The starting design was an antibody Fv set against a largely helical surface of a nuclear transport factor 2 family protein from an unclassified Paenarthrobacter. Its structures and binding effects, like those of every variant here, were model predictions and are not experimental findings. Residues are numbered sequentially along each chain; those marked heavy or light belong to the antibody, and the rest to the target.

Target sequence: MASIDELVRNYYLRVDEDPATVHELFCQDAAYHRPGYGALVGRERLRQFYGQERVIASGNHRLKEVLIADQSAAVRGDFEGKGHSGEDLRVSFADFFTFKEGLIQDRTTYFFMPKV

Starting design: VH: DVQLQESGPSLVKPSQTLSLTCSVTGDSVTSGFWSWIRKFPGNRLEYMGFVFFNGNAEYNPSLKSRISITRDTSKNQYYLDLNSVTTEDTATYYCANVSKGYWGQGTLVTVSA VL: DIVLTQSPATLSVTPGNSVSLSCRASQSISNELHWYQQKSHESPRLLIKYVNELQSGIPSRFSGSGSGTDFTLSINSVETEDFGMYFCQQSWDRLRTFGGGTKLEIK

Predicted starting complex, target first:
Amino acid sequence: MASIDELVRNYYLRVDEDPATVHELFCQDAAYHRPGYGALVGRERLRQFYGQERVIASGNHRLKEVLIADQSAAVRGDFEGKGHSGEDLRVSFADFFTFKEGLIQDRTTYFFMPKV
Amino acid sequence: DVQLQESGPSLVKPSQTLSLTCSVTGDSVTSGFWSWIRKFPGNRLEYMGFVFFNGNAEYNPSLKSRISITRDTSKNQYYLDLNSVTTEDTATYYCANVSKGYWGQGTLVTVSA
Amino acid sequence: DIVLTQSPATLSVTPGNSVSLSCRASQSISNELHWYQQKSHESPRLLIKYVNELQSGIPSRFSGSGSGTDFTLSINSVETEDFGMYFCQQSWDRLRTFGGGTKLEIK
């Protein structure tokens, strides 16, 4: 079984290269929590999100820090890309992952955006 | 355009190890699940196992003691080793990425004394 | 293992008639059921993903339905090019499994 570090880095490579298959990296009952959506629960819901609903048409995640503890990881980094209408997308992000048997059980995303 | 091509022996003797290579072009073996599937006489398909995008493999429990699937990312290839074959292992062997619908053309391997 | 049972094992049909092929899963697999066609001396060809998502280049006479444990592939007005083997395949478990297949042959 791959290390948690390898699973995390491979997730970002996969989501950048082939988002239509990313749902396969998740547990059957996994959940993704991110700004702009209610909880995205289950592999089919994630397939719809990653394959059809993402605002991102293309881009790259650059990981600045990856912290590992047991079956969990915390990541921060920067994303640069394009939306489906050609608009520039740039954001700093943090992700928290939990893993079960080599698959993502939970992913939670925070964007670096001032509200207060 | 993604292409998968199996290569290896067409005849293997009982008790030997069957070794096959899948050469992949147009996609990376680090991308997704890369599998070996075999078709027996009588048209039954068996999913043998896969190598994961991180290099680990998972196997059909019926083959777990005899099977190994590995990869070489520098050559963009992945491999099947099936130990201690018998005549019941005679089949057409395919490399495939079933999620993406990519299949090699298949290679018939006959296990015979 | 998730067992997929296909029926009938063989279907004889005159071109122009319509047919339905059945696939039943041993446990719920939600919508993670896919259909392949394999003609003699060819590799399997993906027809439909996720029950009813027809793949590019596949004629519209093919369609799929079902959910959970019971799934159907339908071919409206069978053509001579449609004869061959049909397999269902599940992706609910990471270790995929295939059904035993249905042979579609000319009557």

Heavy CDR-H2 lay near the target's N-terminus, with heavy Phe53 against Leu7, Asn10 and Leu25. In CDR-H3, heavy Ser99 hydrogen-bonded to Glu24 and heavy Lys100 paired with Asp18. The light chain met His23, Gln28 and a charged helical patch made of Arg43, Glu44 and Arg47. Each round was built on, and compared with, the best design so far, called the baseline.

Round 1 changed heavy Phe53 to Gly, light Glu32 to Phe and light Trp92 to Phe. The heavy phenylalanine had covered Leu7, Asn10 and Leu25, the glutamate had formed a salt bridge with Arg43, and the tryptophan had rested on Gln28, its backbone hydrogen-bonding to Gln28 and Arg43. The set was predicted to weaken binding greatly, and the variant could not be placed reliably. Losing nonpolar surface and a charge pair together may have been too much.

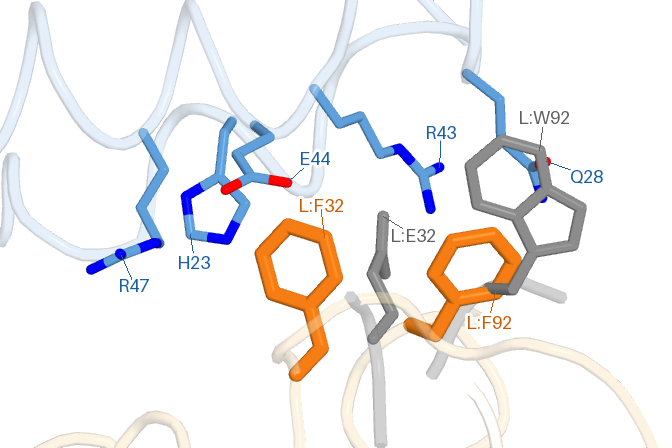
Light Trp92 to Phe and light Glu32 to Phe near His23, Gln28, Arg43, Glu44 and Arg47, with old side chains gray, new ones orange and target residues blue. The close-ups each come from a single predicted structure, whose polar contacts are dashed; the text goes by what most predictions agree on, which may be fewer bonds.

Round 2 combined heavy Phe52 to Gln, light Tyr50 to Trp and light Arg96 to Ile. The tyrosine had hydrogen-bonded to His23 and lain against Arg47, while the phenylalanine only grazed Gly102 and Leu103, and the arginine Glu24. This was computed to be highly unfavorable, leaving the binding position uncertain. Tryptophan is larger and lacks the hydroxyl, so it may have fitted poorly beside His23.

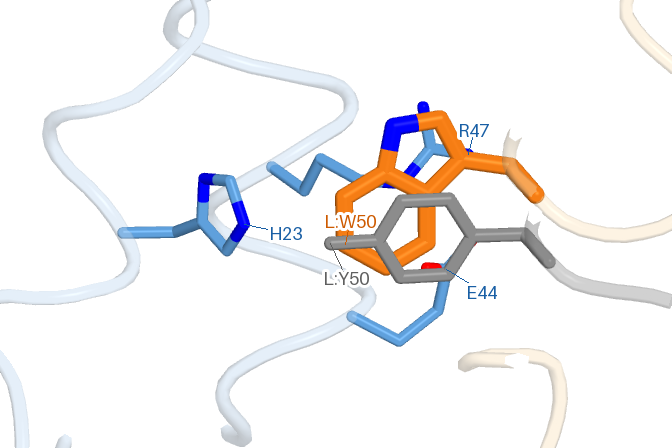
Light Tyr50 to Trp, shown with His23, Glu44 and Arg47.

In round 3, heavy Asn56 went to Glu, light Asn31 to Lys and light Tyr50 to Glu. The asparagines had hydrogen-bonded to the Met1 backbone and Glu44 respectively, and the tyrosine to His23. Binding was predicted to weaken sharply, and no dependable arrangement emerged. Although the new charges looked complementary to Glu44 and Arg47, they may not have replaced the aromatic ring's fit.

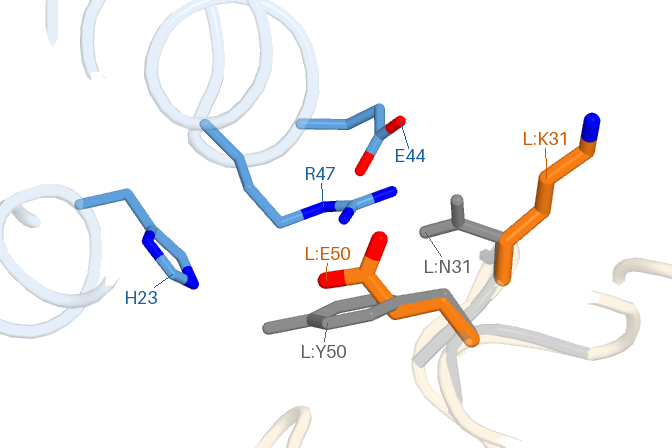
Light Tyr50 to Glu and light Asn31 to Lys, overlaid on the earlier pose beside His23, Glu44 and Arg47.

Round 4 changed heavy Ser31 to Ile, heavy Phe52 to Gln and heavy Val98 to Leu. The serine had brushed Arg14, the phenylalanine had skimmed Gly102 and Leu103, and the valine had no lasting contact. The edits were predicted to strengthen binding and entered the baseline. Heavy Ile31 now lay against Leu13 and Glu17, and heavy Asn54 traded its contact with Ala2 for a hydrogen bond to Glu6. The other two new residues made no steady contact, so the isoleucine's added nonpolar surface was the likeliest contributor. The glutamine's presence here also suggested that it was not the main problem in round 2.

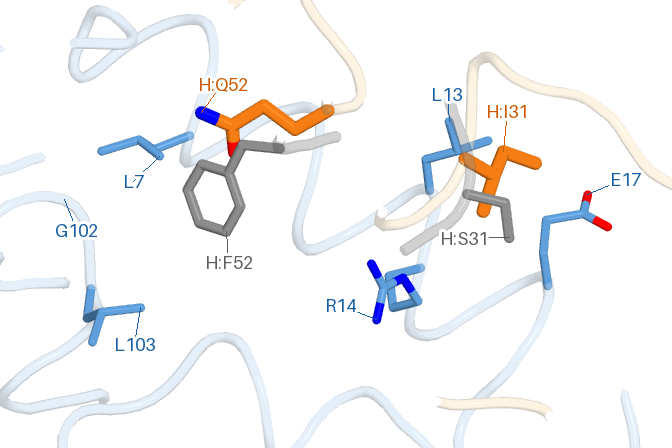
Heavy Ser31 to Ile and heavy Phe52 to Gln, with Leu7, Leu13, Arg14, Glu17, Gly102 and Leu103.

Round 5 took heavy Gly32 to Asp, heavy Lys100 to Thr and light Tyr50 to Ser. These had provided a faint contact with Arg14, the Asp18 salt bridge, and the contacts with His23 and Arg47. The combination was computed to be very unfavorable, with no trustworthy placement. Threonine cannot form the salt bridge, and serine was probably too short to stand in for tyrosine.

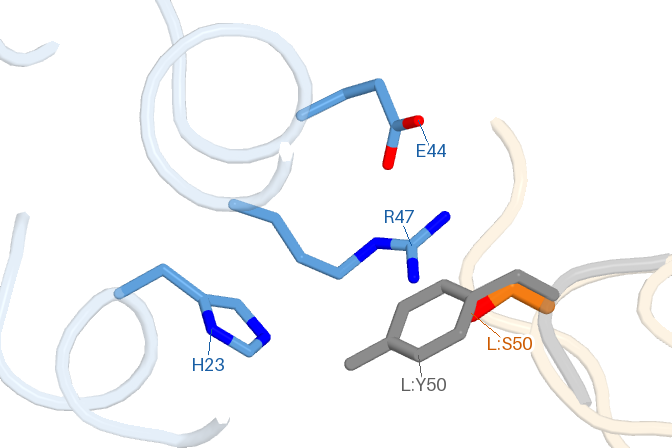
Light Tyr50 to Ser, overlaid on the earlier pose with His23, Glu44 and Arg47.

Round 6 changed heavy Lys100 to Asn, light Trp92 to Thr and light Asp93 to Gln. The lysine had paired with Asp18, the tryptophan had engaged Gln28 and Arg43, and the aspartate had just reached Gln28. A large weakening of binding was predicted, and the complex was poorly defined. Removing both a positive charge and a broad ring could explain it.

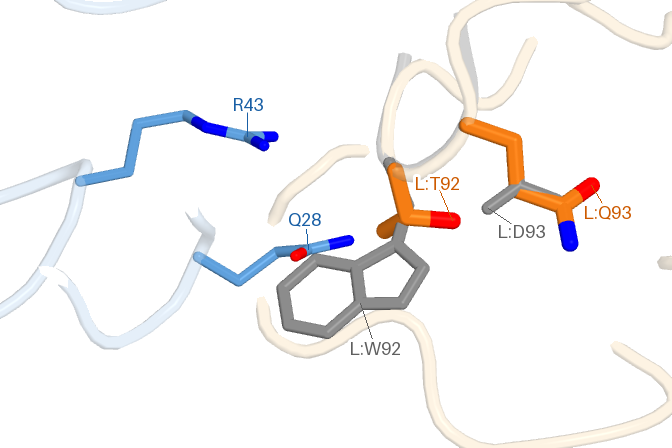
Light Trp92 to Thr and light Asp93 to Gln, superimposed on the earlier pose near Gln28 and Arg43.

Round 7 paired heavy Phe33 to Arg, at a position lightly touching Arg14 and Glu24, with light Tyr50 to Leu, next to His23 and Arg47. The pair was predicted to weaken binding substantially, and its position on the target was unresolved. Leucine offers His23 no hydrogen bond, and the new arginine may have been repelled by Arg14.

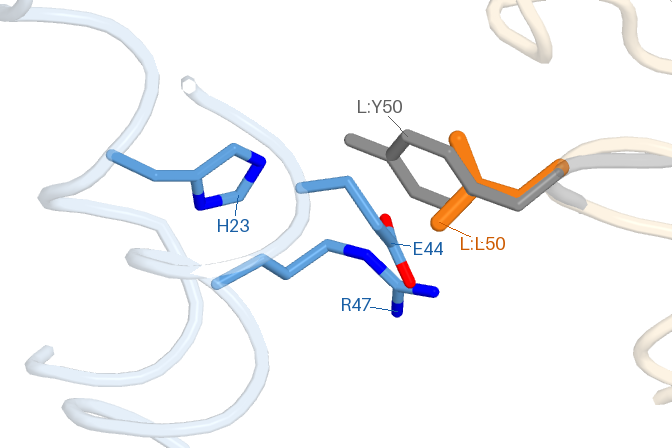
Light Tyr50 to Leu, laid onto the earlier pose with His23, Glu44 and Arg47.

In round 8, heavy Asn54 went to Lys and heavy Asn56 to Asp. The first had hydrogen-bonded to Glu6, and the second by now only skirted Met1 and Ala2. The result was computed to be favorable, and both edits were carried forward. The lysine lay against Glu6 and the aspartate against Ala2. Heavy Phe53 shifted from Leu7 toward Arg9 and Leu13, and heavy Ile31 gained contact with Arg14. A positive charge near Glu6 plausibly helped, although no salt bridge appeared and the shifted packing may have mattered as much.

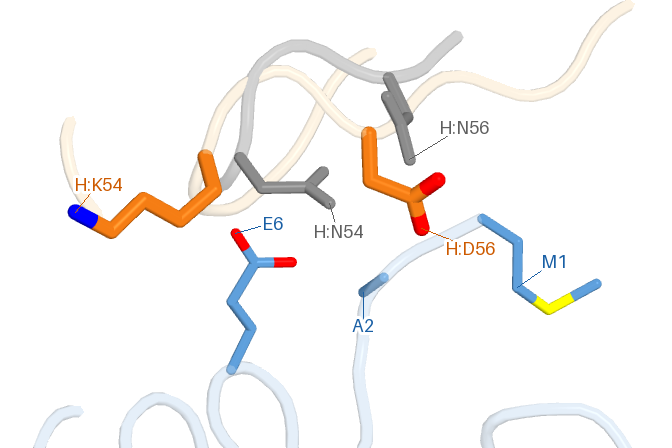
Heavy Asn56 to Asp and heavy Asn54 to Lys beside Met1, Ala2 and Glu6.

Round 9 changed heavy Gly32, at the fringe of Arg14, to Met, and light Tyr50, the partner of His23 and Arg47, to Asn. This was computed to be strongly unfavorable, and the variant found no convincing fit. Asparagine can hydrogen-bond but lacks tyrosine's reach and flat face, while methionine may have crowded the glycine's space.

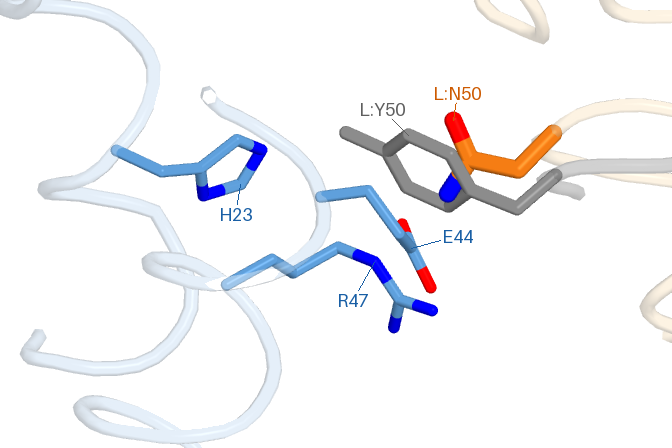
Light Tyr50 to Asn, with His23, Glu44 and Arg47.

Round 10 took heavy Thr30 to Arg and heavy Glu58 to Ile. The threonine had only brushed Leu13, and the glutamate had no consistent target contact. Binding was predicted to strengthen, making this the baseline. The arginine settled against Leu13, probably using its long aliphatic stem, while the isoleucine remained without a steady partner. Heavy Gln52 gained hydrogen bonds to Asn10 and Arg14. Heavy Phe53 left Arg9 and Leu13 and picked up Ala2, and heavy Ile31 lost its packing with Arg14. The benefit may have come from this wider resettling, and neither edit could be credited alone.

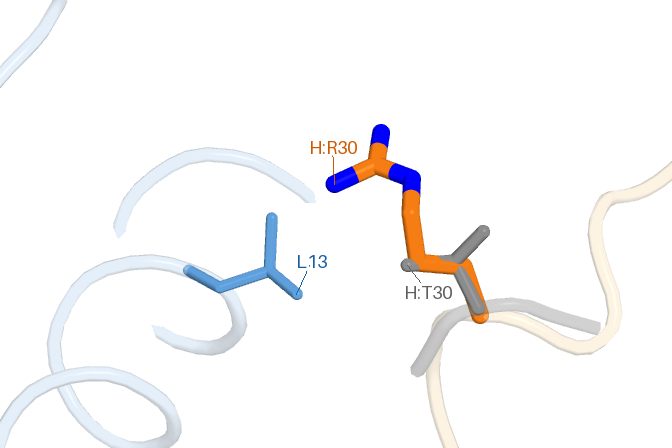
Heavy Thr30 to Arg next to Leu13.

Round 11 combined heavy Phe33 to Trp, heavy Gln52 to Asp and light Asn31 to Lys. The phenylalanine had rested on Glu24, the glutamine had hydrogen-bonded to Asn10 and Arg14, and the asparagine to Glu44. The edits were predicted to weaken binding markedly. The tryptophan kept the Glu24 contact, and salt bridges formed from light Lys31 to Glu44 and heavy Lys54 to Glu6. However, the shorter aspartate lost both of the glutamine's bonds, and a backbone hydrogen bond between heavy Gly55 and Ala2 disappeared. These losses apparently outweighed the new charge pairs.

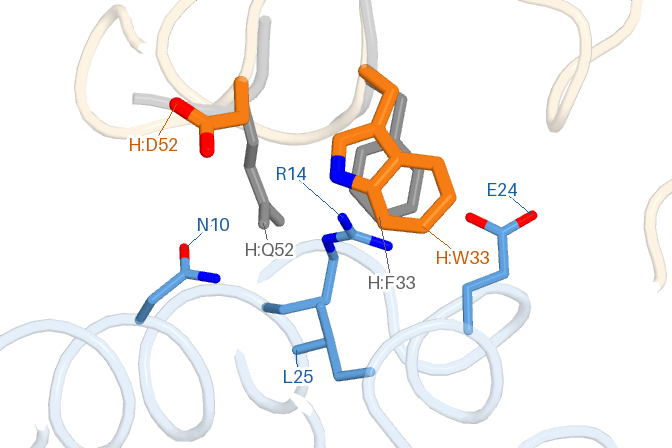
Heavy Phe33 to Trp and heavy Gln52 to Asp among Asn10, Arg14, Glu24 and Leu25.

Round 12 changed heavy Gly55 to Thr and light Arg94 to Asn. The glycine had made the backbone bond to Ala2, and the arginine had lain along Leu103. The pair was computed to be very unfavorable. The threonine had no stable contact and the asparagine scarcely reached Leu103, though heavy Asp56 moved against Ala2. A branched residue may have disfavored the loop shape that glycine allowed.

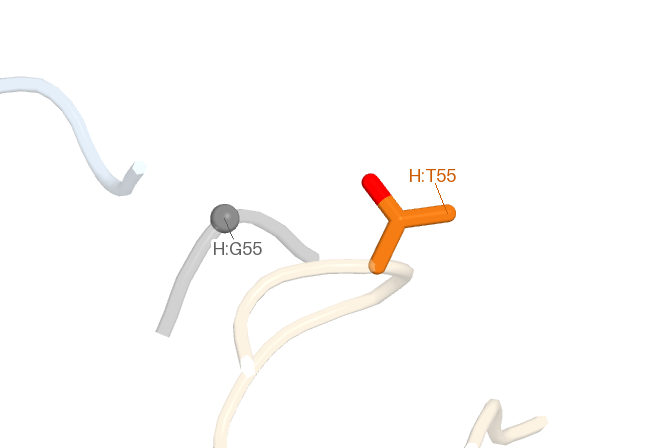
Heavy Gly55 to Thr, with the old binder laid onto the new pose and no target residue close enough to draw.

In round 13, heavy Lys100, paired with Asp18, went to Arg, and light Trp92, in contact with Gln28 and Arg43, went to His. A steep weakening of binding was predicted, with no reliable placement. The edits preserved a positive charge and an aromatic ring, so exact size and shape may have mattered at one or both sites.

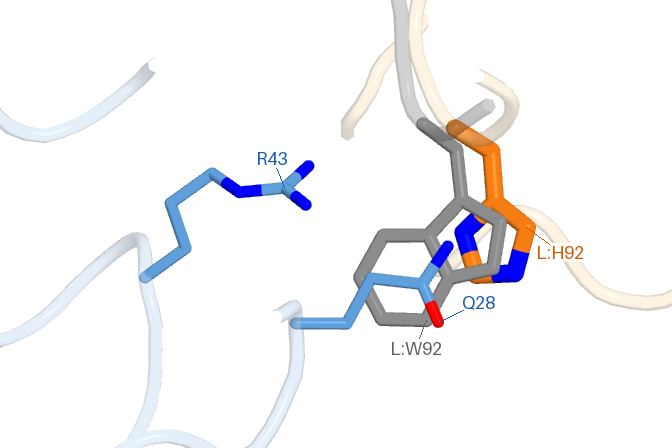
Light Trp92 to His, overlaid on the earlier pose with Gln28 and Arg43.

Round 14 took heavy Ile31 to Leu and heavy Gly32 to Pro. The isoleucine had spanned Leu13 and Glu17, and the glycine had grazed Arg14. This was computed to be highly unfavorable. The proline pressed against Arg14 and light Arg96 gained a salt bridge with Glu24, but the leucine kept only Leu13 and heavy Gln52 lost its bond to Arg14. Altered branching and a stiffer backbone probably disturbed the fit along this helix.

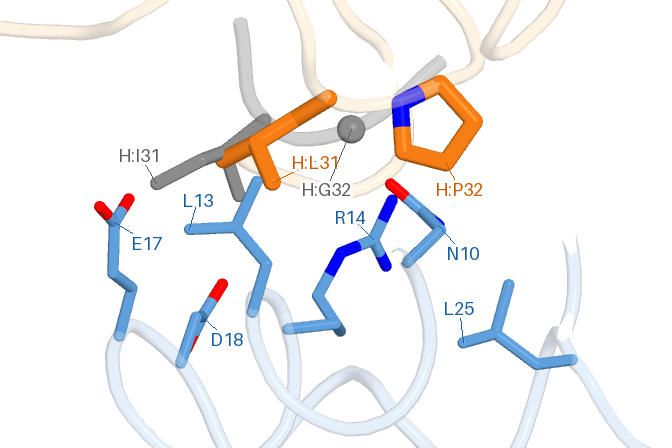
Heavy Ile31 to Leu and heavy Gly32 to Pro, with Asn10, Leu13, Arg14, Glu17, Asp18 and Leu25.

Round 15 changed light Glu32 to Pro and light Ser91 to Thr. Both had faced Arg43, the glutamate through a salt bridge and the serine by now only marginally. They were predicted to weaken binding greatly, and the pose was uncertain. As in round 1, Arg43 lost its acidic partner, and proline may also have distorted CDR-L1.

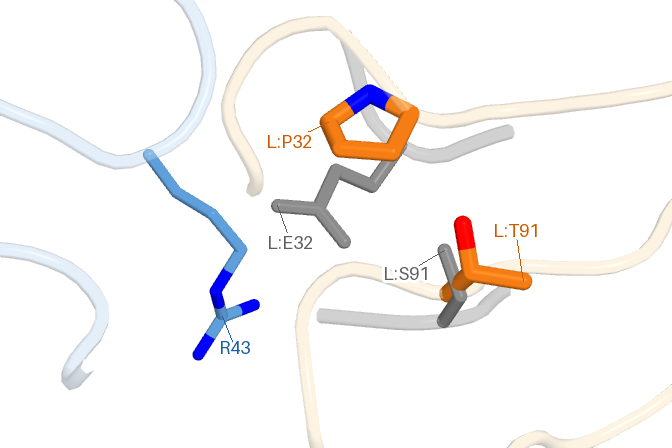
Light Glu32 to Pro and light Ser91 to Thr, superimposed on the earlier pose beside Arg43.

Round 16 changed heavy Arg30, which lay against Leu13, to Trp, and heavy Asp56, by then only faintly touching Ala2, to Phe. The result was computed to be strongly unfavorable. The rings contacted Leu13 and Met1 respectively, and light Arg94 hydrogen-bonded to the Glu101 backbone. Yet heavy Ile31 lost Glu17, and heavy Gln52 lost its bonds to Asn10 and Arg14. The added bulk seemed to displace more useful contacts than it made.

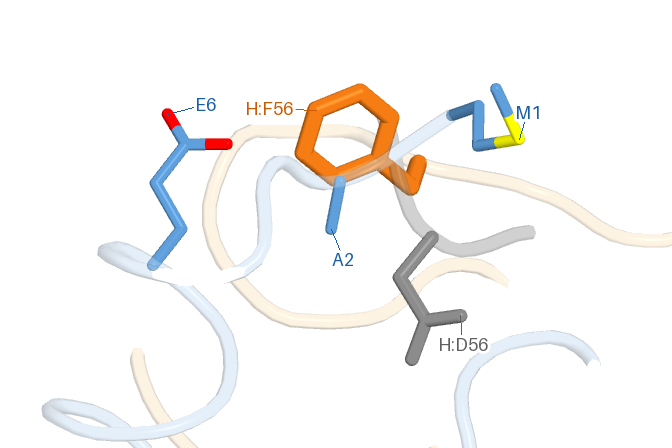
Heavy Asp56 to Phe near Met1, Ala2 and Glu6.

Round 17 took heavy Gly32 to Asp, at the edge of Arg14, and light Tyr50 to Ser, beside His23 and Arg47. Binding was predicted to weaken severely, and the variant could not be positioned with confidence. These edits had appeared in round 5 on an earlier baseline. Here heavy Lys100 was intact, suggesting that its loss was not needed to explain that result.

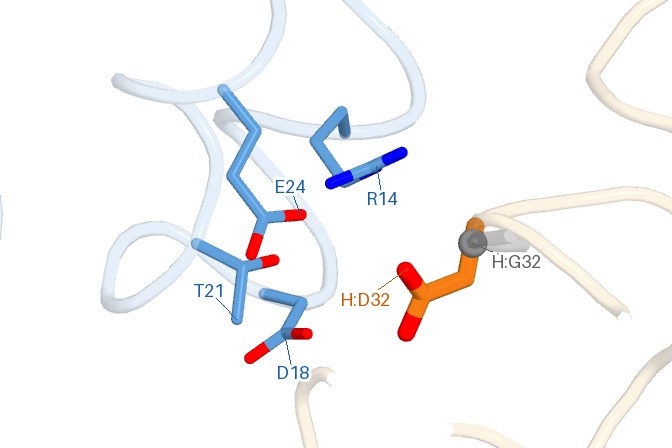
Heavy Gly32 to Asp, overlaid on the earlier pose with Arg14, Asp18, Thr21 and Glu24.

The best design overall came from round 10. It had a confidently modelled interface and was predicted to bind far more strongly than the start. All its edits were in the heavy chain: Thr30 to Arg, Ser31 to Ile, Phe52 to Gln, Asn54 to Lys, Asn56 to Asp, Glu58 to Ile and Val98 to Leu.

Final design: VH: DVQLQESGPSLVKPSQTLSLTCSVTGDSVRIGFWSWIRKFPGNRLEYMGFVQFKGDAIYNPSLKSRISITRDTSKNQYYLDLNSVTTEDTATYYCANLSKGYWGQGTLVTVSA VL: DIVLTQSPATLSVTPGNSVSLSCRASQSISNELHWYQQKSHESPRLLIKYVNELQSGIPSRFSGSGSGTDFTLSINSVETEDFGMYFCQQSWDRLRTFGGGTKLEIK

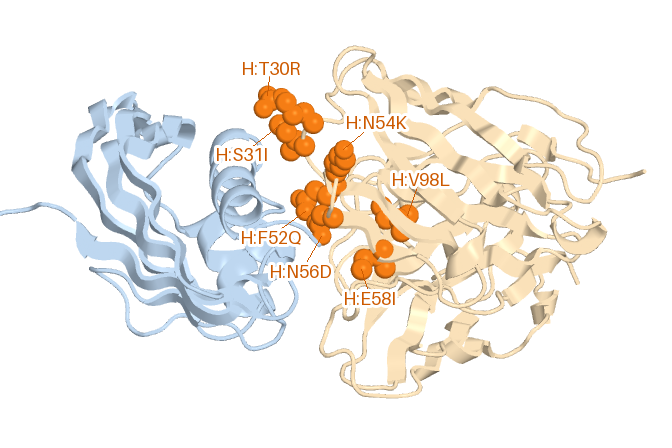
The whole final complex, with the target pale blue, the binder pale orange and side chains that differ from the start as orange spheres.

The predictions favored a close fit along the target's first helix: a long side chain at heavy 30 against Leu13, isoleucine at heavy 31 across Leu13 and Glu17, and glutamine at heavy 52 reaching Asn10 and Arg14. Heavy Phe53 covered Ala2, Glu6, Leu7 and Asn10, and heavy Gly55 allowed a backbone bond to Ala2. Heavy Phe33 and heavy Ser99 met Glu24, while light Asn31 bonded to Glu44 and light Arg94 lay along Leu103.

They also favored keeping light Tyr50 against His23 and Arg47, light Trp92 against Gln28, and the salt bridges from heavy Lys100 to Asp18, light Glu32 to Arg43 and light Glu53 to Arg47. Since edits always came in groups, no single position was shown to be indispensable. The changes to avoid, by these predictions, were replacing the light-chain aromatics, substituting heavy Gly32 or heavy Gly55, and adding bulky rings or new charge pairs at the expense of existing hydrogen bonds.